# Reshaping a helical minibinder for a mycobacterial START domain protein

The starting design is a helical minibinder of 70 residues that lays its first helix across a coenzyme Q-binding protein COQ10 START domain-containing protein from Mycobacteriales.

Target sequence: MRSVTMSFVLPGIDPGAAFDRIGDFESYPRLTEAVVAVEVAPGDVGEVRSSWTVKFRKGLLRWTEHDVLDREAGTIEFTQLEGDFEVFDGTWRIGRTEDGASVVFDARFDLGIPSLADILDPVAEGALRENIALILSGLFGEIRQPALAVDA

Starting design: SREEQIRRRARLIELGAEIVLEELENGNPKIPRRAIKAAKANIDRLLDKIIDEEFGPGEAAAVRRAFARQ

Folding the sequences together gives this model.
Amino acid sequence: MRSVTMSFVLPGIDPGAAFDRIGDFESYPRLTEAVVAVEVAPGDVGEVRSSWTVKFRKGLLRWTEHDVLDREAGTIEFTQLEGDFEVFDGTWRIGRTEDGASVVFDARFDLGIPSLADILDPVAEGALRENIALILSGLFGEIRQPALAVDA
Amino acid sequence: SREEQIRRRARLIELGAEIVLEELENGNPKIPRRAIKAAKANIDRLLDKIIDEEFGPGEAAAVRRAFARQ
Repeated sequence: MRSVTMSFVLPGIDPGAAFDRIGDFESYPRLTEAVVAVEVAPGDVGEVRSSWTVKFRKGLLRWTEHDVLDREAGTIEFTQLEGDFEVFDGTWRIGRTEDGASVVFDARFDLGIPSLADILDPVAEGALRENIALILSGLFGEIRQPALAVDA
Repeated sequence: SREEQIRRRARLIELGAEIVLEELENGNPKIPRRAIKAAKANIDRLLDKIIDEEFGPGEAAAVRRAFARQ
């Protein structure tokens, strides 16, 4: 089981607009070559099912997740329903900063291969971190991560 | 279905094993190239070992059949 937390500051970006862009999952294949395909099926109000095909080294990871999008709260919660992961769930949290928006991506995953996990799962974490950063950079251009960002 | 789940797991284990072998070759220059080459040449045996560790005997047989059908 691995946990991933990434935080970003989006200067000059309206938090509502950031939420809408991040939640437009079908745009992701245009933002990074690693996301091959996304299909979104509507569910109940504020809920969708999204099906993902993502490159991972010389192969693909595929899954379907349930997504709960709460624009008022600024949160997108996801949980894998079926797919290649043993566990994959997380949350996007979009909020207001002094000069724009903040984004916190929290996730946990487990590929479910314990004998390989010491080597394999860090590789998968690196790929996830890179893909999240590329998606946000493609959506918003200039982004700042808290490790280098000025504290408020 | 259960057969689809087994095929999915087998594909992921094969990919994972290939990634692990690649990381061992690239990530530690002190690992002898002979050892890395031997592991790559015997990837099917490595995969069989992983399948036995991750699945019970009945499921391992089904996983192996899924690989043979590709």

Along binder helix 1, L12, I13, I19 and V20 meet a hydrophobic surface formed by target F56, L111, I113, L116, I119, L120 and V123. Binder R8 and R11 pair with target acids, while binder E22 and E23 pair with target R57. From helix 3, binder E54 hydrogen-bonds to target S115.

All structures and effects described here are computed predictions, untested in the laboratory. Replacements are always in the binder, and each variant is compared with its parent sequence, the best design up to that point.

## L15Y+I19E

With L15Y+I19E, the modelled interaction gets much weaker. In the parent sequence, L15 rests against target G59, and I19 nestles among target F56, R57, L120 and V123. The variant cannot be placed reliably, so its contacts are unknown. Burying a carboxylate in that largely oily patch is probably costly, and tyrosine may be too bulky at position 15.

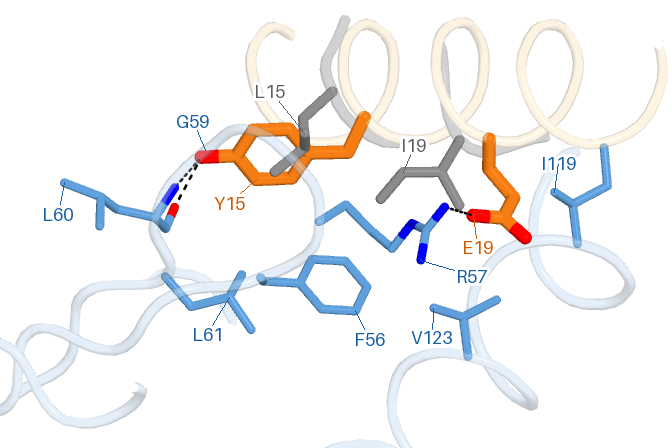
L15Y+I19E near target F56, R57, G59 and V123, with old side chains in gray, new ones in orange and target residues in blue. Each close-up shows one of several predicted models, with close polar atoms joined by dashes; some don't hold up in repeat predictions, and the text doesn't count them.

## L12I+G16A

L12I+G16A leaves predicted affinity about the same and is not kept. Binder L12 touches target L111 and I113, whereas isoleucine lies against target D84. The new methyl group of A16 reaches target L120, but binder E54 loses its hydrogen bonds to target S115. Gains and losses may cancel.

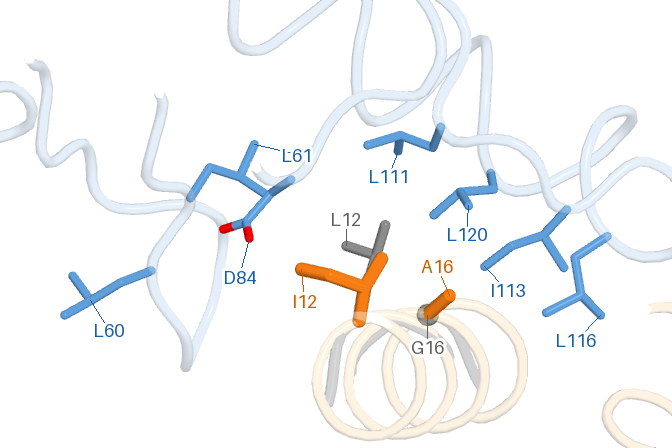
L12I+G16A with target D84, L111, I113 and L120.

## R33E+E53I

R33E+E53I makes no clear difference to the modelled interaction, so the parent sequence stays. Binder position 33 has no lasting target contact with either charge, and isoleucine removes only the glancing contact of E53 with target S115. Binder E54 again loses its hydrogen bonds to that serine, which suggests they are not indispensable.

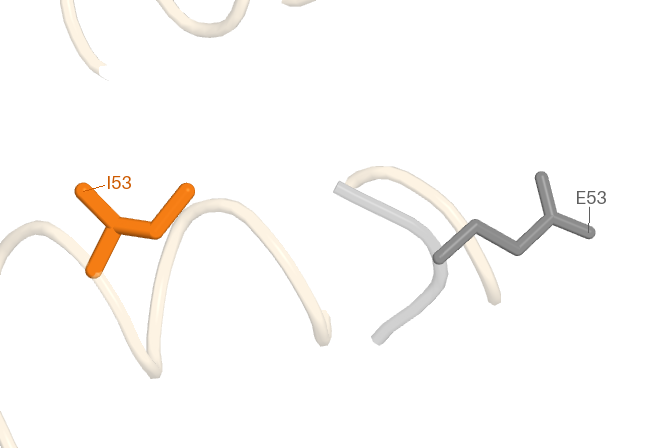
E53I with the old binder overlaid on the new pose and no target residue close enough to draw.

## R9A+E23Y

R9A+E23Y is expected to reduce affinity sharply, and no dependable binding arrangement emerges. Alanine cannot reproduce the hydrogen bonds from binder R9 to the backbone of target L111 and G112. Tyrosine lacks the charge that pairs E23 with target R57, and it may fit poorly against target I119 and V123. Either replacement could be responsible.

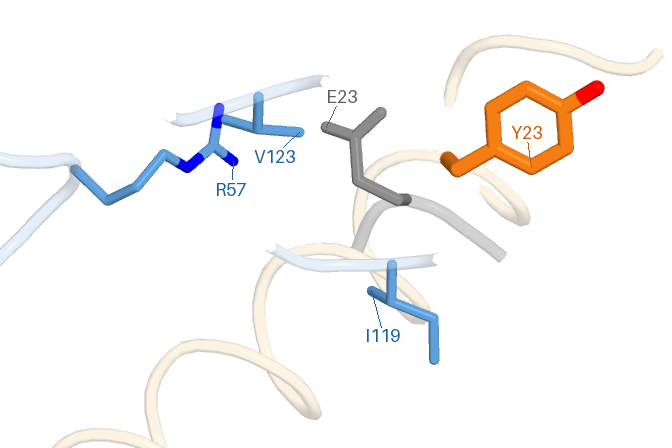
E23Y beside target R57, I119 and V123.

## L12T+L15R

After L12T+L15R, the modelled interaction is far weaker, and the binder's placement becomes uncertain. Threonine offers less hydrocarbon than leucine for covering target L111 and I113. Arginine replaces the leucine lying on target G59, perhaps bringing an unwelcome positive charge toward target R57 and K58.

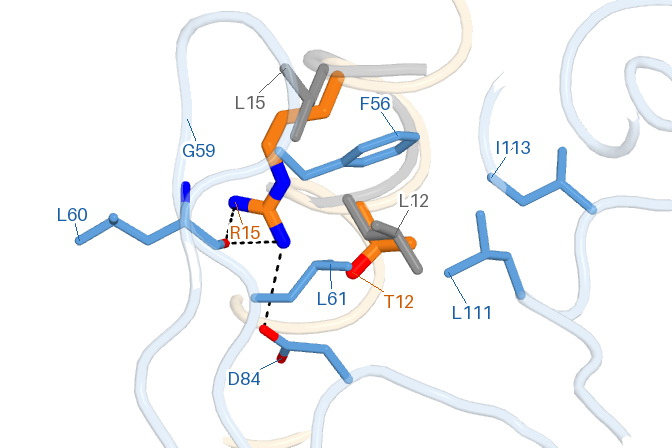
L12T+L15R among target F56, G59, L111 and I113.

## R34W+N42G

R34W+N42G is expected to enhance affinity, and both replacements enter the parent sequence. In binder helix 2, R34 has no persistent target contact, but the broad ring of tryptophan settles on target S115 and L116. Binder I31 and P32 take over from L24 against target I119, and binder E53 now meets target S115.

This added packing is a plausible cause. Position 42 stays off the interface, although glycine could contribute by easing the geometry of its loop.

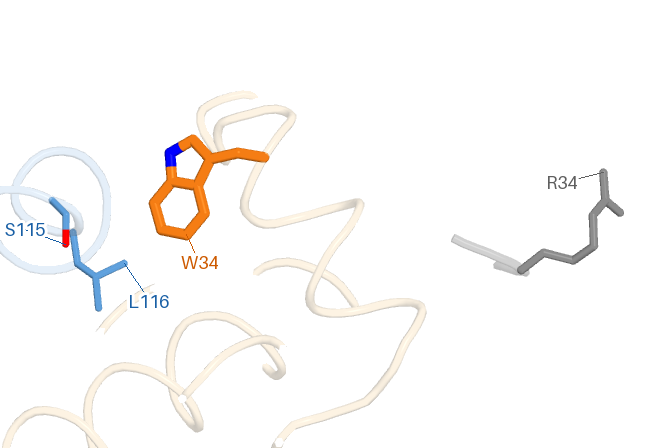
R34W next to target S115 and L116, with the old binder overlaid on the new pose.

## I13V+L15S

I13V+L15S brings a large drop in predicted affinity. The shorter valine only grazes target I113, and serine gives up the leucine's contact with target G59. Binder E22 also loses a salt bridge to target K58. Trimming both side chains probably leaves this stretch of helix 1 underpacked.

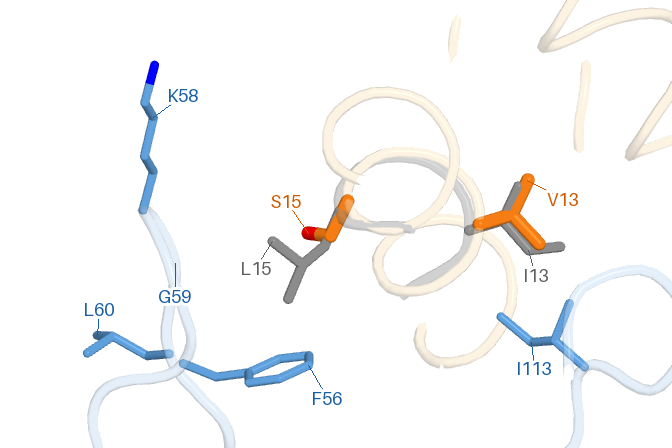
I13V+L15S with target K58, G59 and I113.

## I13M+L15E

With I13M+L15E, the modelled interaction weakens greatly. Methionine preserves the contact with target I113, while binder position 15 shifts from target G59 to K58, and binder E22 loses its salt bridge to that lysine. Suspicion falls on the glutamate, since every variant lacking L15 has fared badly, though always alongside a second replacement.

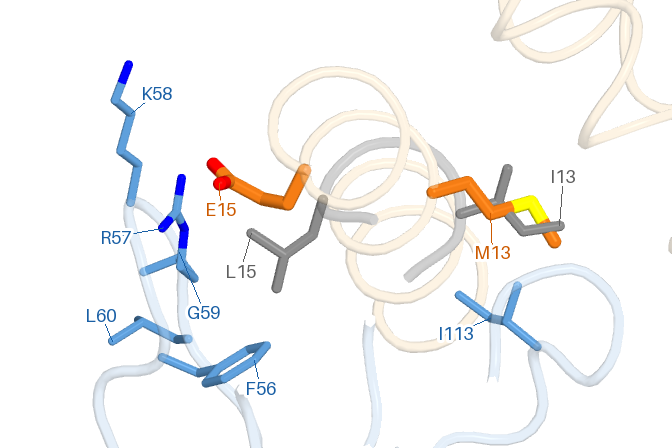
I13M+L15E near target F56, K58, G59 and I113.

## R11A+E54H

R11A+E54H is expected to reduce affinity. Alanine removes a salt bridge to target D84 and a hydrogen bond to the backbone of target L60, as well as a possible repulsion from target R62. Histidine lies against target I113, P114 and S115 without the glutamate's hydrogen bonds. The new packing apparently does not make up for the lost polar contacts.

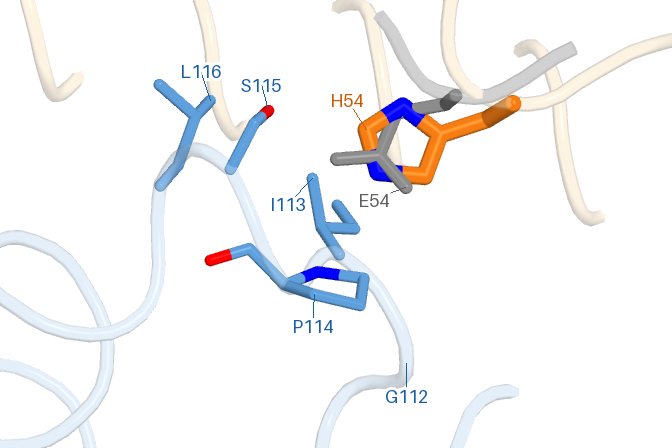
E54H along the target loop from G112 to L116.

## R11H+A17Y

For R11H+A17Y, predicted affinity falls steeply. Histidine keeps the hydrogen bond to target L60 but not the salt bridge to target D84. Binder A17 only brushes target L116, and tyrosine finds no stable target contact. The lost charge pair may matter, or the large ring may disturb the binder's own packing.

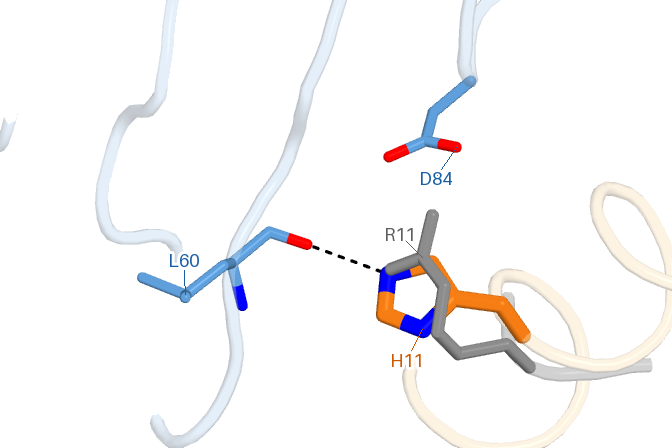
R11H with target L60 and D84.

## I19R+P32K

I19R+P32K makes the modelled interaction much weaker and leaves no trustworthy pose. Arginine puts a charge where I19 meets target F56, L120 and V123, next to the positive target R57. Lysine replaces a rigid loop proline that rests on target I119. Variants with either charge at position 19 have now done poorly, consistent with a preference for a hydrophobic side chain.

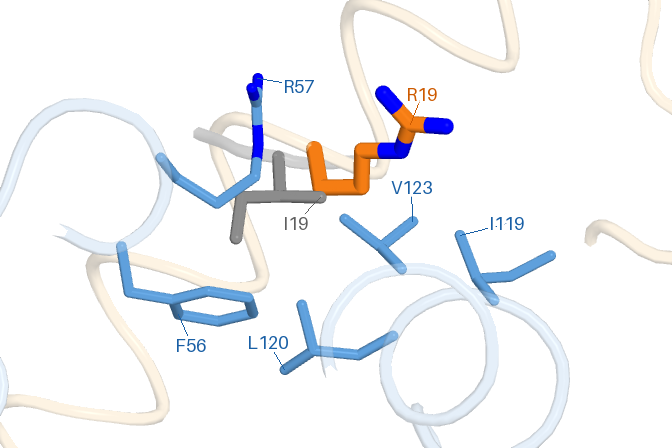
I19R among target F56, R57, L120 and V123.

## N26R+F67L

With N26R+F67L, the modelled interaction gets stronger, and this variant becomes the parent sequence. The contacts do not explain why. Binder N26 has no regular partner on the target, and arginine sits near target R57, where repulsion would be expected. Position 67, in binder helix 4, stays out of contact before and after.

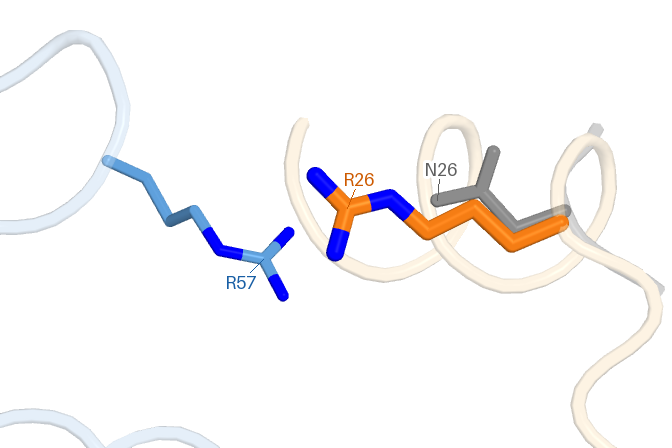
N26R near target R57.

## V20I+E54W

V20I+E54W is expected to reduce affinity substantially. Isoleucine meets target L116 and I119 just as valine does. Tryptophan trades the hydrogen bonds to target S115 for packing along target G112, I113 and P114, and binder I13 loses its hold on target I113. The bulky ring may change how the binder sits against this loop, although crowding at position 20 remains possible.

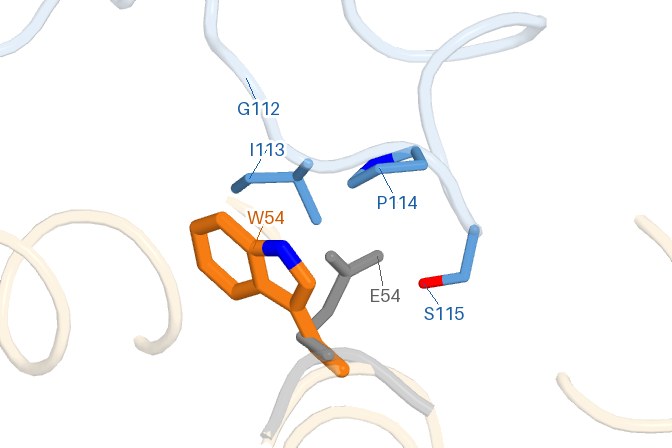
E54W beside target G112, I113, P114 and S115.

## R8E+G58E

R8E+G58E leaves predicted affinity essentially unchanged and is not carried forward. The charge reversal at binder position 8 removes salt bridges to target E82 and D84 and puts an acid near the latter, while binder position 58 remains off the interface. Those bridges may be worth little, as is common when water competes for charged groups.

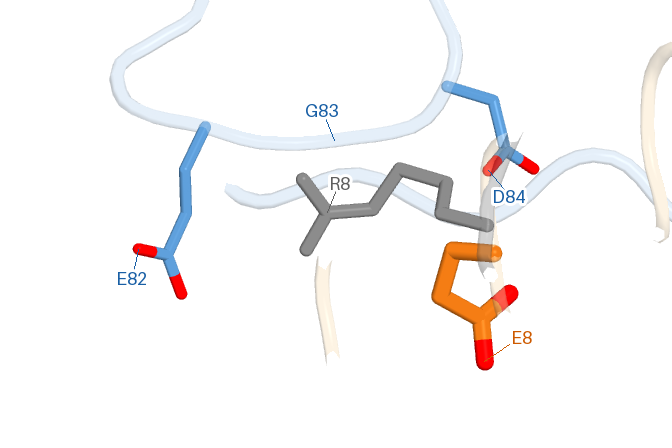
R8E with target E82, G83 and D84.

## R26K+K30Y

Under R26K+K30Y, the modelled interaction holds about steady, and the parent sequence is retained. Lysine keeps a positive charge near target R57. In the binder loop, tyrosine skims target D118 and I119 as lightly as K30 does, so the interface changes little.

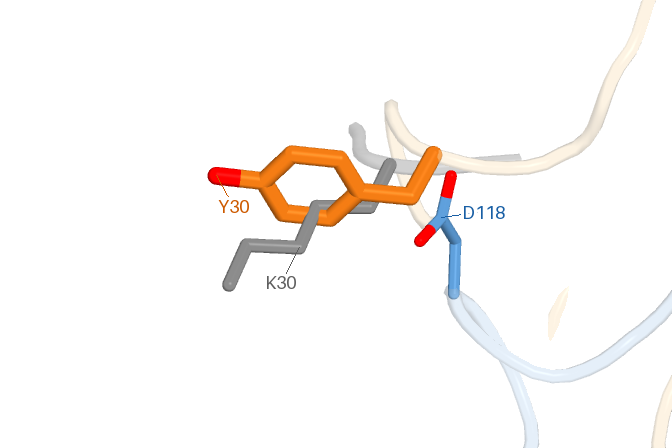
K30Y near target D118.

## E23R+E54D

E23R+E54D is expected to reduce affinity by a wide margin. Arginine loses the salt bridge to target R57 and most of the packing against target I119 and V123. Further along the helix, binder L15 leaves target G59 and binder I19 leaves target F56. Aspartate still hydrogen-bonds to target S115, making the charge reversal at position 23 the likelier cause.

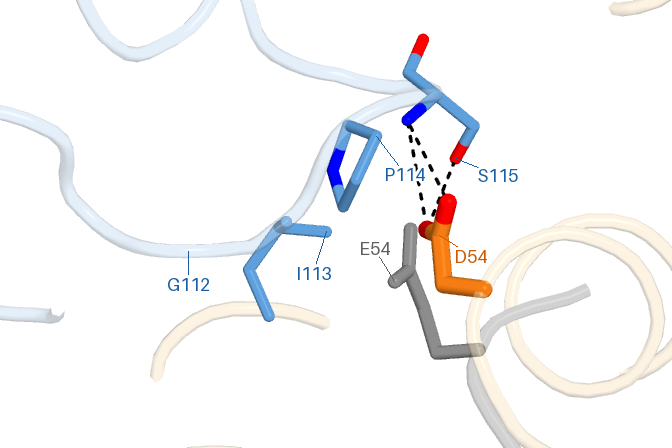
E54D alongside target G112, I113, P114 and S115.

## G16A+F55E

G16A+F55E strengthens the modelled interaction, and both replacements are kept. Glycine hardly reaches target L116 and L120, whereas alanine presses a methyl group against L120 and generally suits a helix better. Binder L12, L15 and K30 gain contacts with target L111, F56 and D118, respectively, while binder I13 loses target I113 and binder V20 loses target I119.

Binder position 55 makes no sustained target contact in either form. Still, G16A brought no net gain when paired with L12I, so alanine cannot take sole credit.

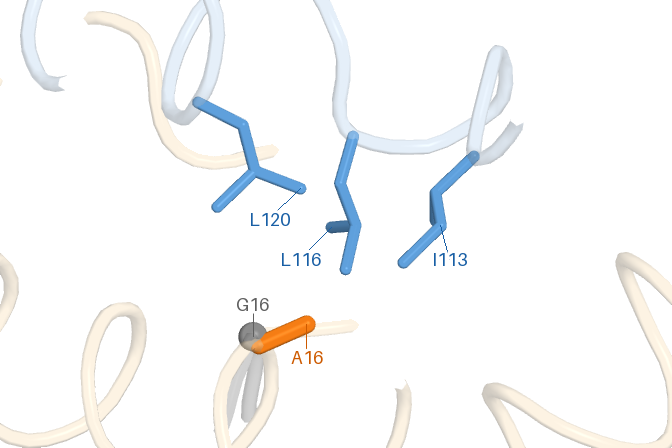
G16A with target I113, L116 and L120.

## What this target wants from a binder

The best design carries G16A+N26R+R34W+N42G+F55E+F67L. Its predicted interaction is far stronger than that of the starting design, and its interface is modelled with confidence.

Final design: SREEQIRRRARLIELAAEIVLEELERGNPKIPRWAIKAAKAGIDRLLDKIIDEEEGPGEAAAVRRALARQ

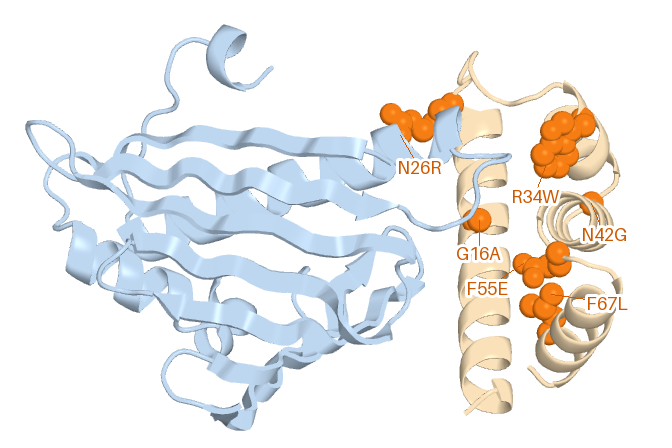
The whole final complex, with the target in pale blue, the binder in pale orange and side chains that differ from the start as orange spheres.

The predictions favor an aliphatic face on binder helix 1, where L12, L15, A16, I19 and V20 cover target F56, G59, L111, I113, L116 and L120. Binder I31, P32 and a large aromatic residue at position 34 extend that surface over target S115, L116 and I119.

Around this core, they favor acids at binder positions 22 and 23 facing target R57 and K58, and arginines at positions 9 and 11, although R11 has no steady contact in the final model. Glutamate is the safest choice at binder position 54, even though its hydrogen bonds alone do not track the outcomes. Binder positions 8, 30, 33 and 53 appear more tolerant.

Because replacements came in pairs, each preference is an inference. On that evidence, the predictions argue against charges at binder positions 15 and 19, small polar residues at 12 and 15, a positive charge at 23, and bulky rings at 15, 17, 23 or 54.